A nanobody against a TGS domain-containing protein

How do you get a grip on a patch of protein that is charged in some places and greasy in others? That was the problem posed by this site on a TGS domain-containing protein, where lysines, an arginine and an aspartate lie among aromatic and aliphatic side chains. Covering nonpolar surface can pay, but polar groups that give up their water need new partners.

Here is the target sequence: MRQSIFHFLDIIRTYSKVPGKKPEFNNPFALKKGTTVSEMARAVHKDFVEKFKYARVWRKDSLYQGQSVNRDFVLEDGDVVELHI

And here is the starting nanobody: QVQLVESGGGLVQAGGSLRLSCAASGSILSILHGGWYRQAPGKQRELVAAITSSGRTDYADSVKGRFTISRDNAKNTVYLQMNSLKPGDTAVYYCNLALLTEYDIGLYWGQGTQVTVSS

Predicted starting complex, target first:
């Protein structure tokens, strides 16, 4: 019973962003906690996982905004991801 | 369009103080992050201080206790108060802001301001 309530902590919401444009806050991706950038790229489009070159990540209250990240970068709730194909 | 205006640099004797300012102009909705970097001749650019949207800060070990980063959101400005300056603080200082604008979210750099600390 308590464990079932804590299952909501396994879901994060992330947002995509086109380079040079505002984040798409109205179109969240509901992802499993621990999801990587490359796994989100697949959720955006099935072919992006292999075409993916790099991403920039914008994270709430981060000391490091817009950093370039690799495929294995672990996403957190609220992340804005700018994919570069 | 966004412009960053840096000010407050110059020549100062060791032990003195300077206050750097970095003001963002244009259609700014918010500053998500502010930072100050420095680069001495022949050296790589290094982070000096950073401040988040909630006001959390981090500092390079070489400046802790002497430098304070702060922000004024109403003026879209980030400050670096530099106290107890040493000759080793001599560098070009660059403001780096992560800005949310009407049109984009992006990283913006200032042109740099020289700080020279004489013995």
């Amino acid at each position: 019973m308590r464990q079932s309530i804590f299952h909501f902590l396994d879901i994060i919401r992330t947002y995509s962003k086109v380079p040079g444009k505002k984040p798409e806050f109205n179109n969240p991706f509901a992802l499993k906690k621990g999801t990587t950038v490359s796994e989100m790229a697949r959720a955006v489009h099935k072919d992006f996982v292999e075409k993916f070159k790099y991403a920039r990540v914008w994270r709430k209250d981060s000391l490091y905004q817009g950093q370039s990240v690799n495929r294995d970068f672990v996403l957190e709730d609220g992340d804005v991801v700018e994919l570069h194909i | 369009q966004v412009q960053l205006v840096e000010s407050g640099g110059g020549l100062v004797q060791a032990g003195g103080s300077l206050r750097l300012s970095c003001a963002a102009s244009g259609s700014i909705l918010s500053i998500l992050h502010g930072g100050w970097y420095r680069q001495a001749p022949g050296k790589q650019r290094e982070l000096v201080a950073a401040i988040t949207s909630s006001g959390r800060t981090d500092y390079a070990d070489s400046v802790k206790g002497r430098f304070t980063i702060s922000r004024d959101n109403a003026k879209n400005t980030v400050y670096l108060q530099m106290n107890s300056l040493k000759p080793g603080d001599t560098a070009v200082y660059y403001c780096n802001l992560a800005l949310l604008t009407e049109y984009d979210i992006g990283l913006y750099w200032g042109q740099g301001t020289q700080v020279t600390v004489s013995s």

Every structure and binding outcome that follows was computed, and none was measured. Residues are numbered sequentially along each chain, without an antibody numbering scheme. Each mutant was made from, and compared with, the best design so far, the incumbent. At the outset that was the starting nanobody, which the model could not place on the target with confidence.

We began with L107V in CDR3, and predicted binding was reduced. Valine is shorter than leucine and branches nearer the backbone, but neither version had a reliable pose, so no contact could account for the difference.

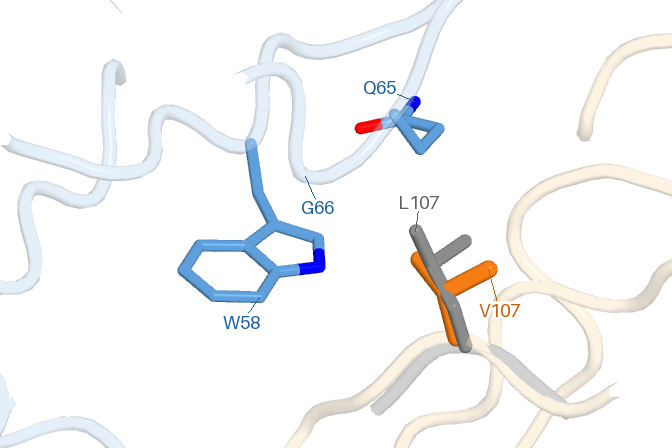
L107V near target W58, Q65 and G66, with the old side chain gray, the new one orange and target residues blue. The close-ups each come from a single predicted structure, whose polar contacts are dashed; the description keeps to bonds found in a majority of the models.

R56H, in the binder's CDR2, was predicted to be deleterious. A long, positive side chain became a shorter, mostly neutral ring. The placement remained uncertain, and so did the cause.

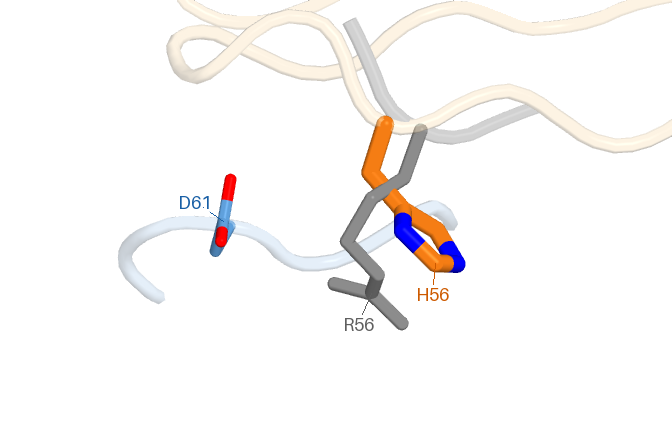
Binder R56H near target D61.

Back in CDR3, L107I ranked lower than the incumbent. Isoleucine keeps leucine's size while moving its branch, as valine did. Shape may have mattered, though there were no trustworthy contacts to check.

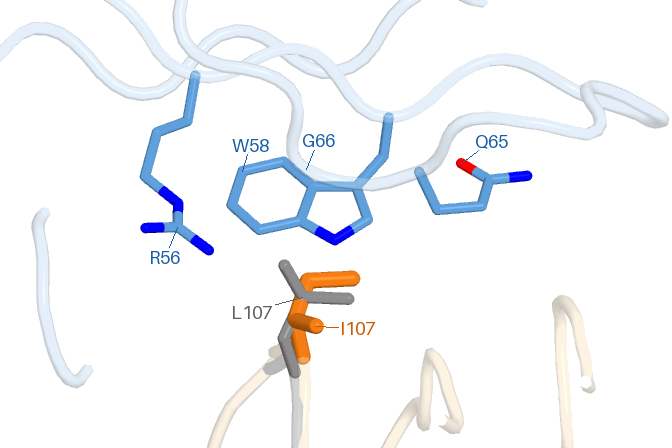
L107I with target R56, W58, Q65 and G66.

With T52H in CDR2, predicted binding was weaker. A small hydroxyl-bearing residue gave way to a bulkier ring, and the nanobody still had no settled position on the target.

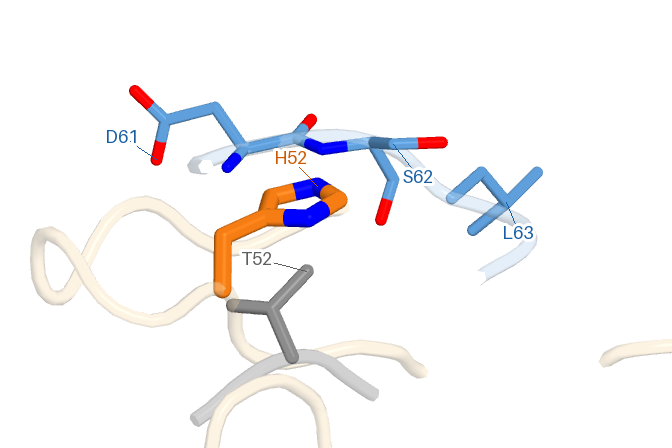
T52H beside target D61, S62 and L63.

The CDR3 mutation D104A made the nanobody less likely to bind, by the model. It removed a negative charge, but both poses were too doubtful to identify a lost partner. The starting design remained the incumbent.

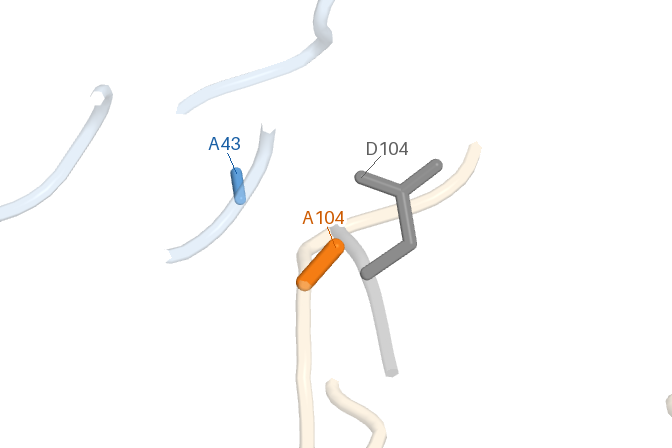
D104A near target A43, with the old binder laid onto the new pose.

Then came G106D, also in CDR3, and predicted binding was improved. The model now placed the nanobody with some confidence, and the new aspartate formed a salt bridge with target R56. Glycine had no side chain to offer that arginine, so charge pairing plausibly helped anchor the loop, perhaps aided by a less flexible backbone. This mutant became the incumbent.

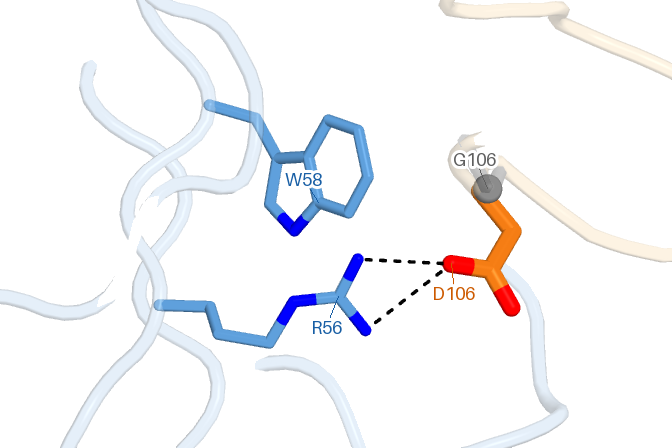
G106D with target R56 and W58.

T52S in CDR2 ranked higher and was carried forward. Like threonine, serine hydrogen-bonded to target D61 and lay against D61 and L63. The differences were nearby. Binder H33 moved its hydrogen bond from the backbone of target L63 to that of Q65 and came to rest against Y64, while binder D58 lost contact with L63. My inference is that shedding a methyl group let the surfaces settle differently while preserving the hydroxyl.

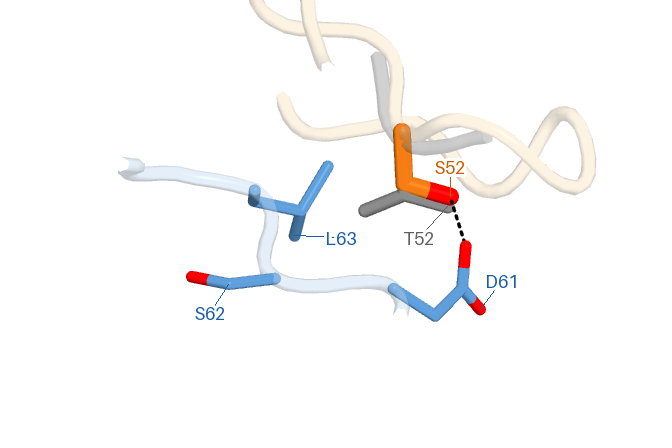
T52S beside target D61, S62 and L63.

For Y103K in CDR3, predicted binding was essentially unchanged. Both residues hydrogen-bonded to target K22 from backbone to backbone, which may explain why the side chain mattered little. Binder D104 picked up a contact with target K21, to no clear benefit, and the tyrosine stayed.

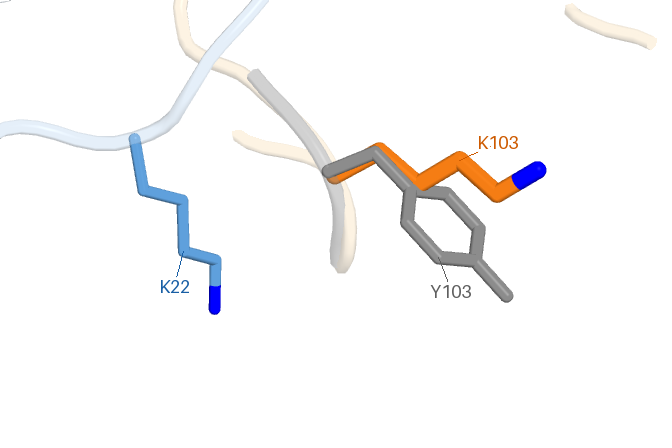
Y103K near target K22.

In CDR1, H33S was predicted to be beneficial. Histidine had touched target Y64 and Q65 and hydrogen-bonded to the Q65 backbone. Serine kept only the contact with Q65, and its neighbor, binder L32, now reached Q65 too. Notice that a hydrogen bond was lost here, so the smaller residue may have allowed a fit that was worth more. The incumbent now carried H33S/T52S/G106D.

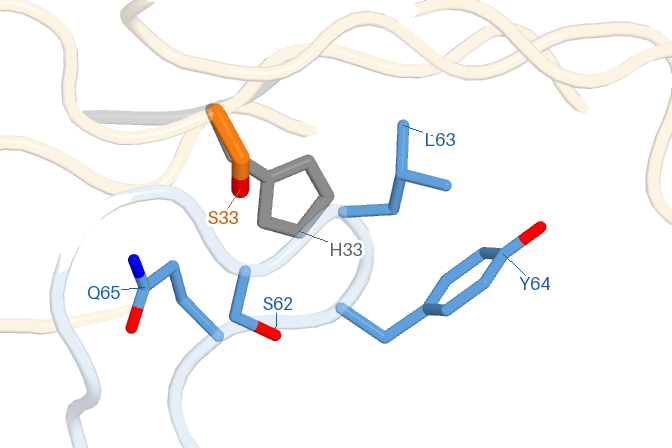
H33S with target S62, L63, Y64 and Q65.

L107D in CDR3 was predicted to be neutral. Leucine had rested against target W58, whereas aspartate made a salt bridge with target R56. One interaction apparently compensated for the other, and leucine was retained.

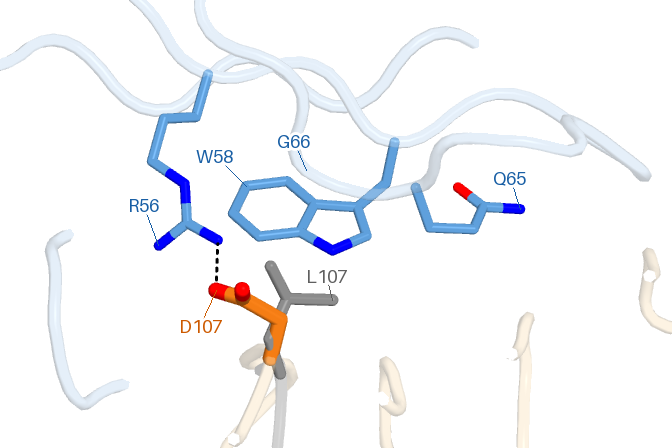
L107D among target R56, W58, Q65 and G66.

R56T in the binder's CDR2 ranked about level with the incumbent and was not adopted. Arginine had made a salt bridge with target D61 and a hydrogen bond to its backbone, while threonine only grazed D61 and L63. Losing both cost little, perhaps because an exposed charge pair gains little over contact with water.

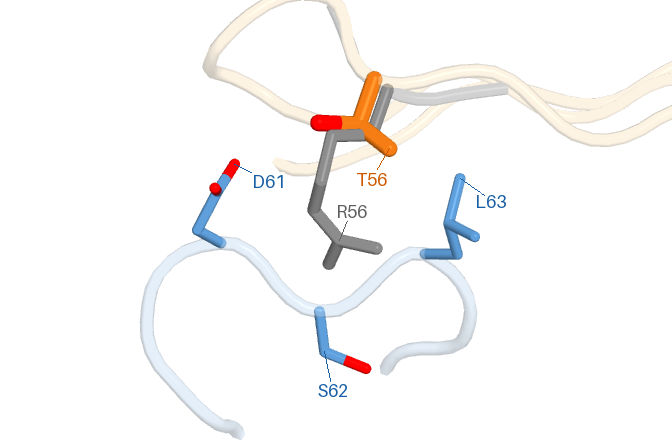
Binder R56T near target D61, S62 and L63.

L32F in CDR1 left predicted binding much as it was. Phenylalanine lay against target Q65, as leucine had, and binder L107 gained a contact with Q65 as well. The larger ring brought no evident advantage, so the incumbent stood.

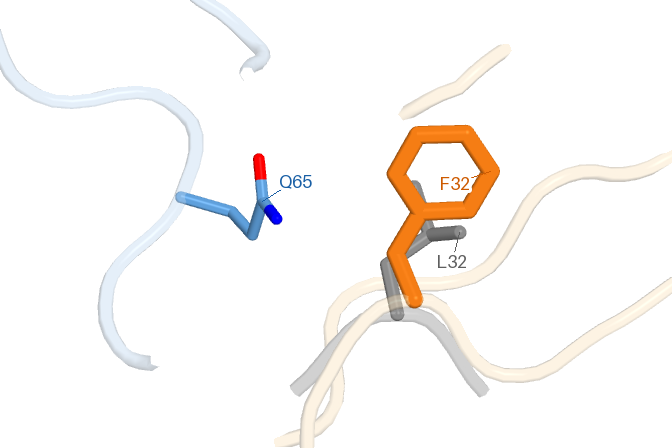
L32F next to target Q65.

With S52P in CDR2, predicted binding was far weaker. Serine had hydrogen-bonded to target D61 and nestled against D61 and L63, but with proline the model could no longer place the nanobody reliably. Proline lacks both the hydroxyl and a backbone NH, and it may also have distorted the loop.

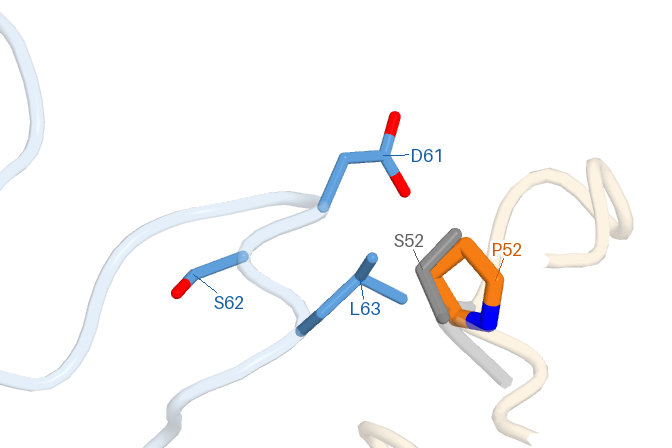
S52P beside target D61, S62 and L63.

S52Y, at the same position, was predicted to be strongly deleterious. Again the well-defined pose was lost. Tyrosine does have a hydroxyl, but at the far end of a large ring. Taken with the histidine, threonine and proline results, this suggested a tight space suited to a hydroxyl close to the backbone. Serine stayed.

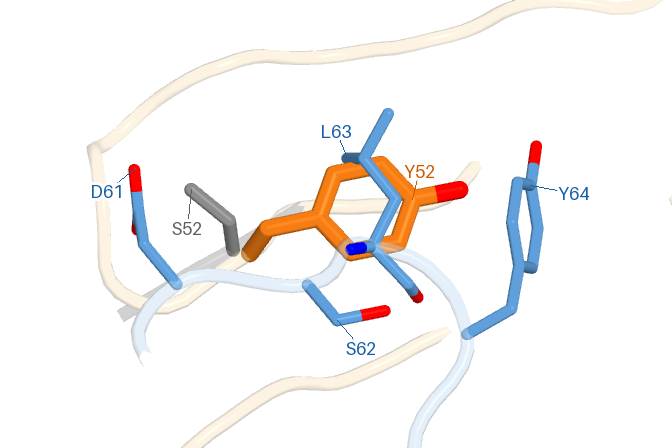
S52Y laid onto the earlier design's pose, with target D61, S62, L63 and Y64.

One residue along, S53E made no appreciable difference to predicted binding. Serine had hydrogen-bonded to target D61 through both backbone and side chain, and glutamate kept only the backbone bond. Elsewhere, binder L107 gained contact with target G66, and binder Y103 lost its backbone bond to K22. The side chain at 53 seemed dispensable, but the mutation offered no gain and was dropped.

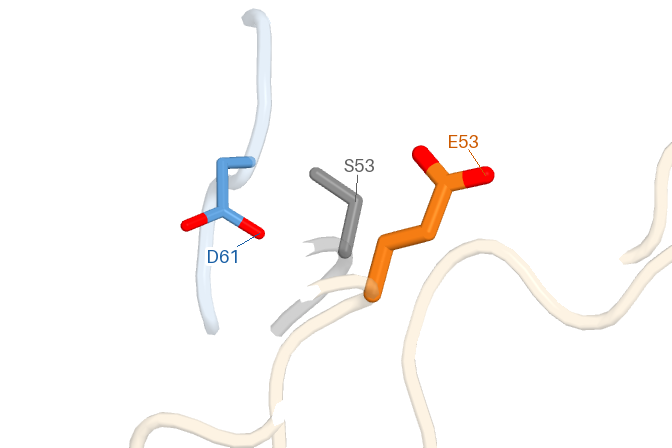
S53E near target D61.

L32M in CDR1 gave stronger predicted binding and became the incumbent. Methionine touched target Q65 just as leucine had, so the contacts did not explain the gain. Its flexible, unbranched chain may have fitted that surface better than either leucine or phenylalanine.

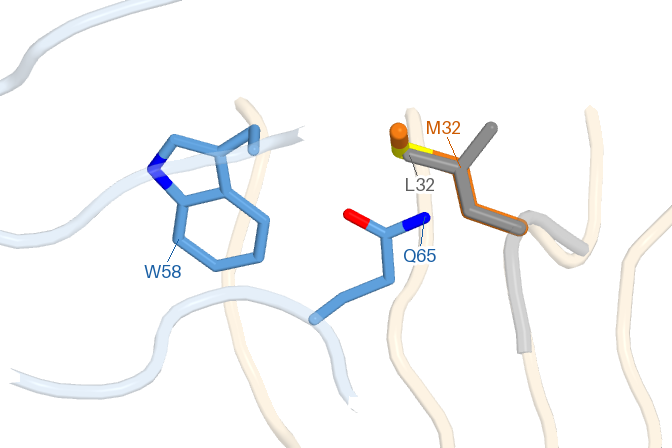
L32M with target W58 and Q65.

R56K in the binder's CDR2 was predicted to be neutral. Lysine kept the salt bridge with target D61 but lost arginine's hydrogen bond to the backbone. As with threonine, the position seemed tolerant in this pose, and arginine remained.

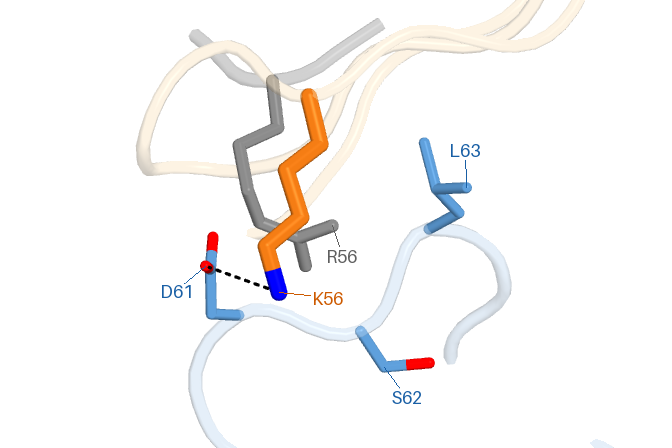
Binder R56K near target D61, S62 and L63.

That left L32M/H33S/T52S/G106D as the best design overall. It ranked far higher than the start, although the model was only moderately confident of its interface.

Here is its sequence: QVQLVESGGGLVQAGGSLRLSCAASGSILSIMSGGWYRQAPGKQRELVAAISSSGRTDYADSVKGRFTISRDNAKNTVYLQMNSLKPGDTAVYYCNLALLTEYDIDLYWGQGTQVTVSS

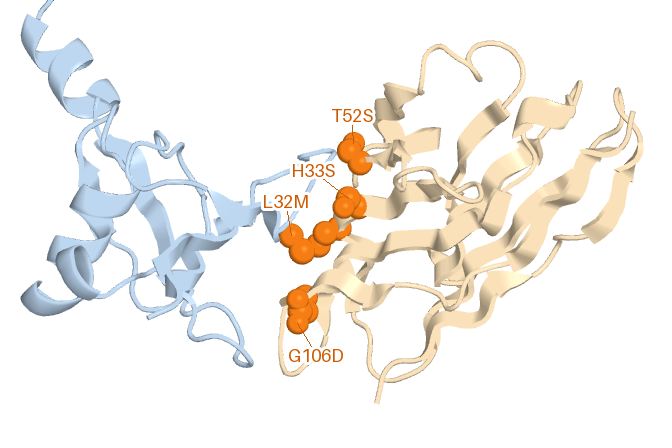
The whole final complex, with the target pale blue, the binder pale orange and side chains that differ from the start as orange spheres.

So what did this target want? The predictions favored an acidic residue at binder position 106, facing target R56. The rest of that CDR3 stretch complemented its surroundings. Binder D104 paired with target K17 and touched G20, I105 lay against P23 and W58, and L107 also covered W58, while Y103 held K22 through its backbone.

In CDR2, the predictions favored serine at 52, within a group of hydrogen-bond donors, binder S52, S53, S54 and R56, gathered around target D61. Beside target Q65 they favored flexible methionine at 32 and small serine at 33, with binder A98 also in contact. Target Y64 was met by framework L47 and by A50, with a hydrogen bond from binder D58, though those positions were never varied.

The clearest thing to avoid was proline or a bulky ring at 52. Removing the acid at 104, putting histidine at binder 56, and placing valine or isoleucine at 107 were also disfavored, but only in a design whose pose was uncertain. Once the pose was defined, the substitutions tried at binder 53, 56, 103 and 107 changed little. The predictions favored a well-placed charge and a close fit, and an extra contact alone was often not enough.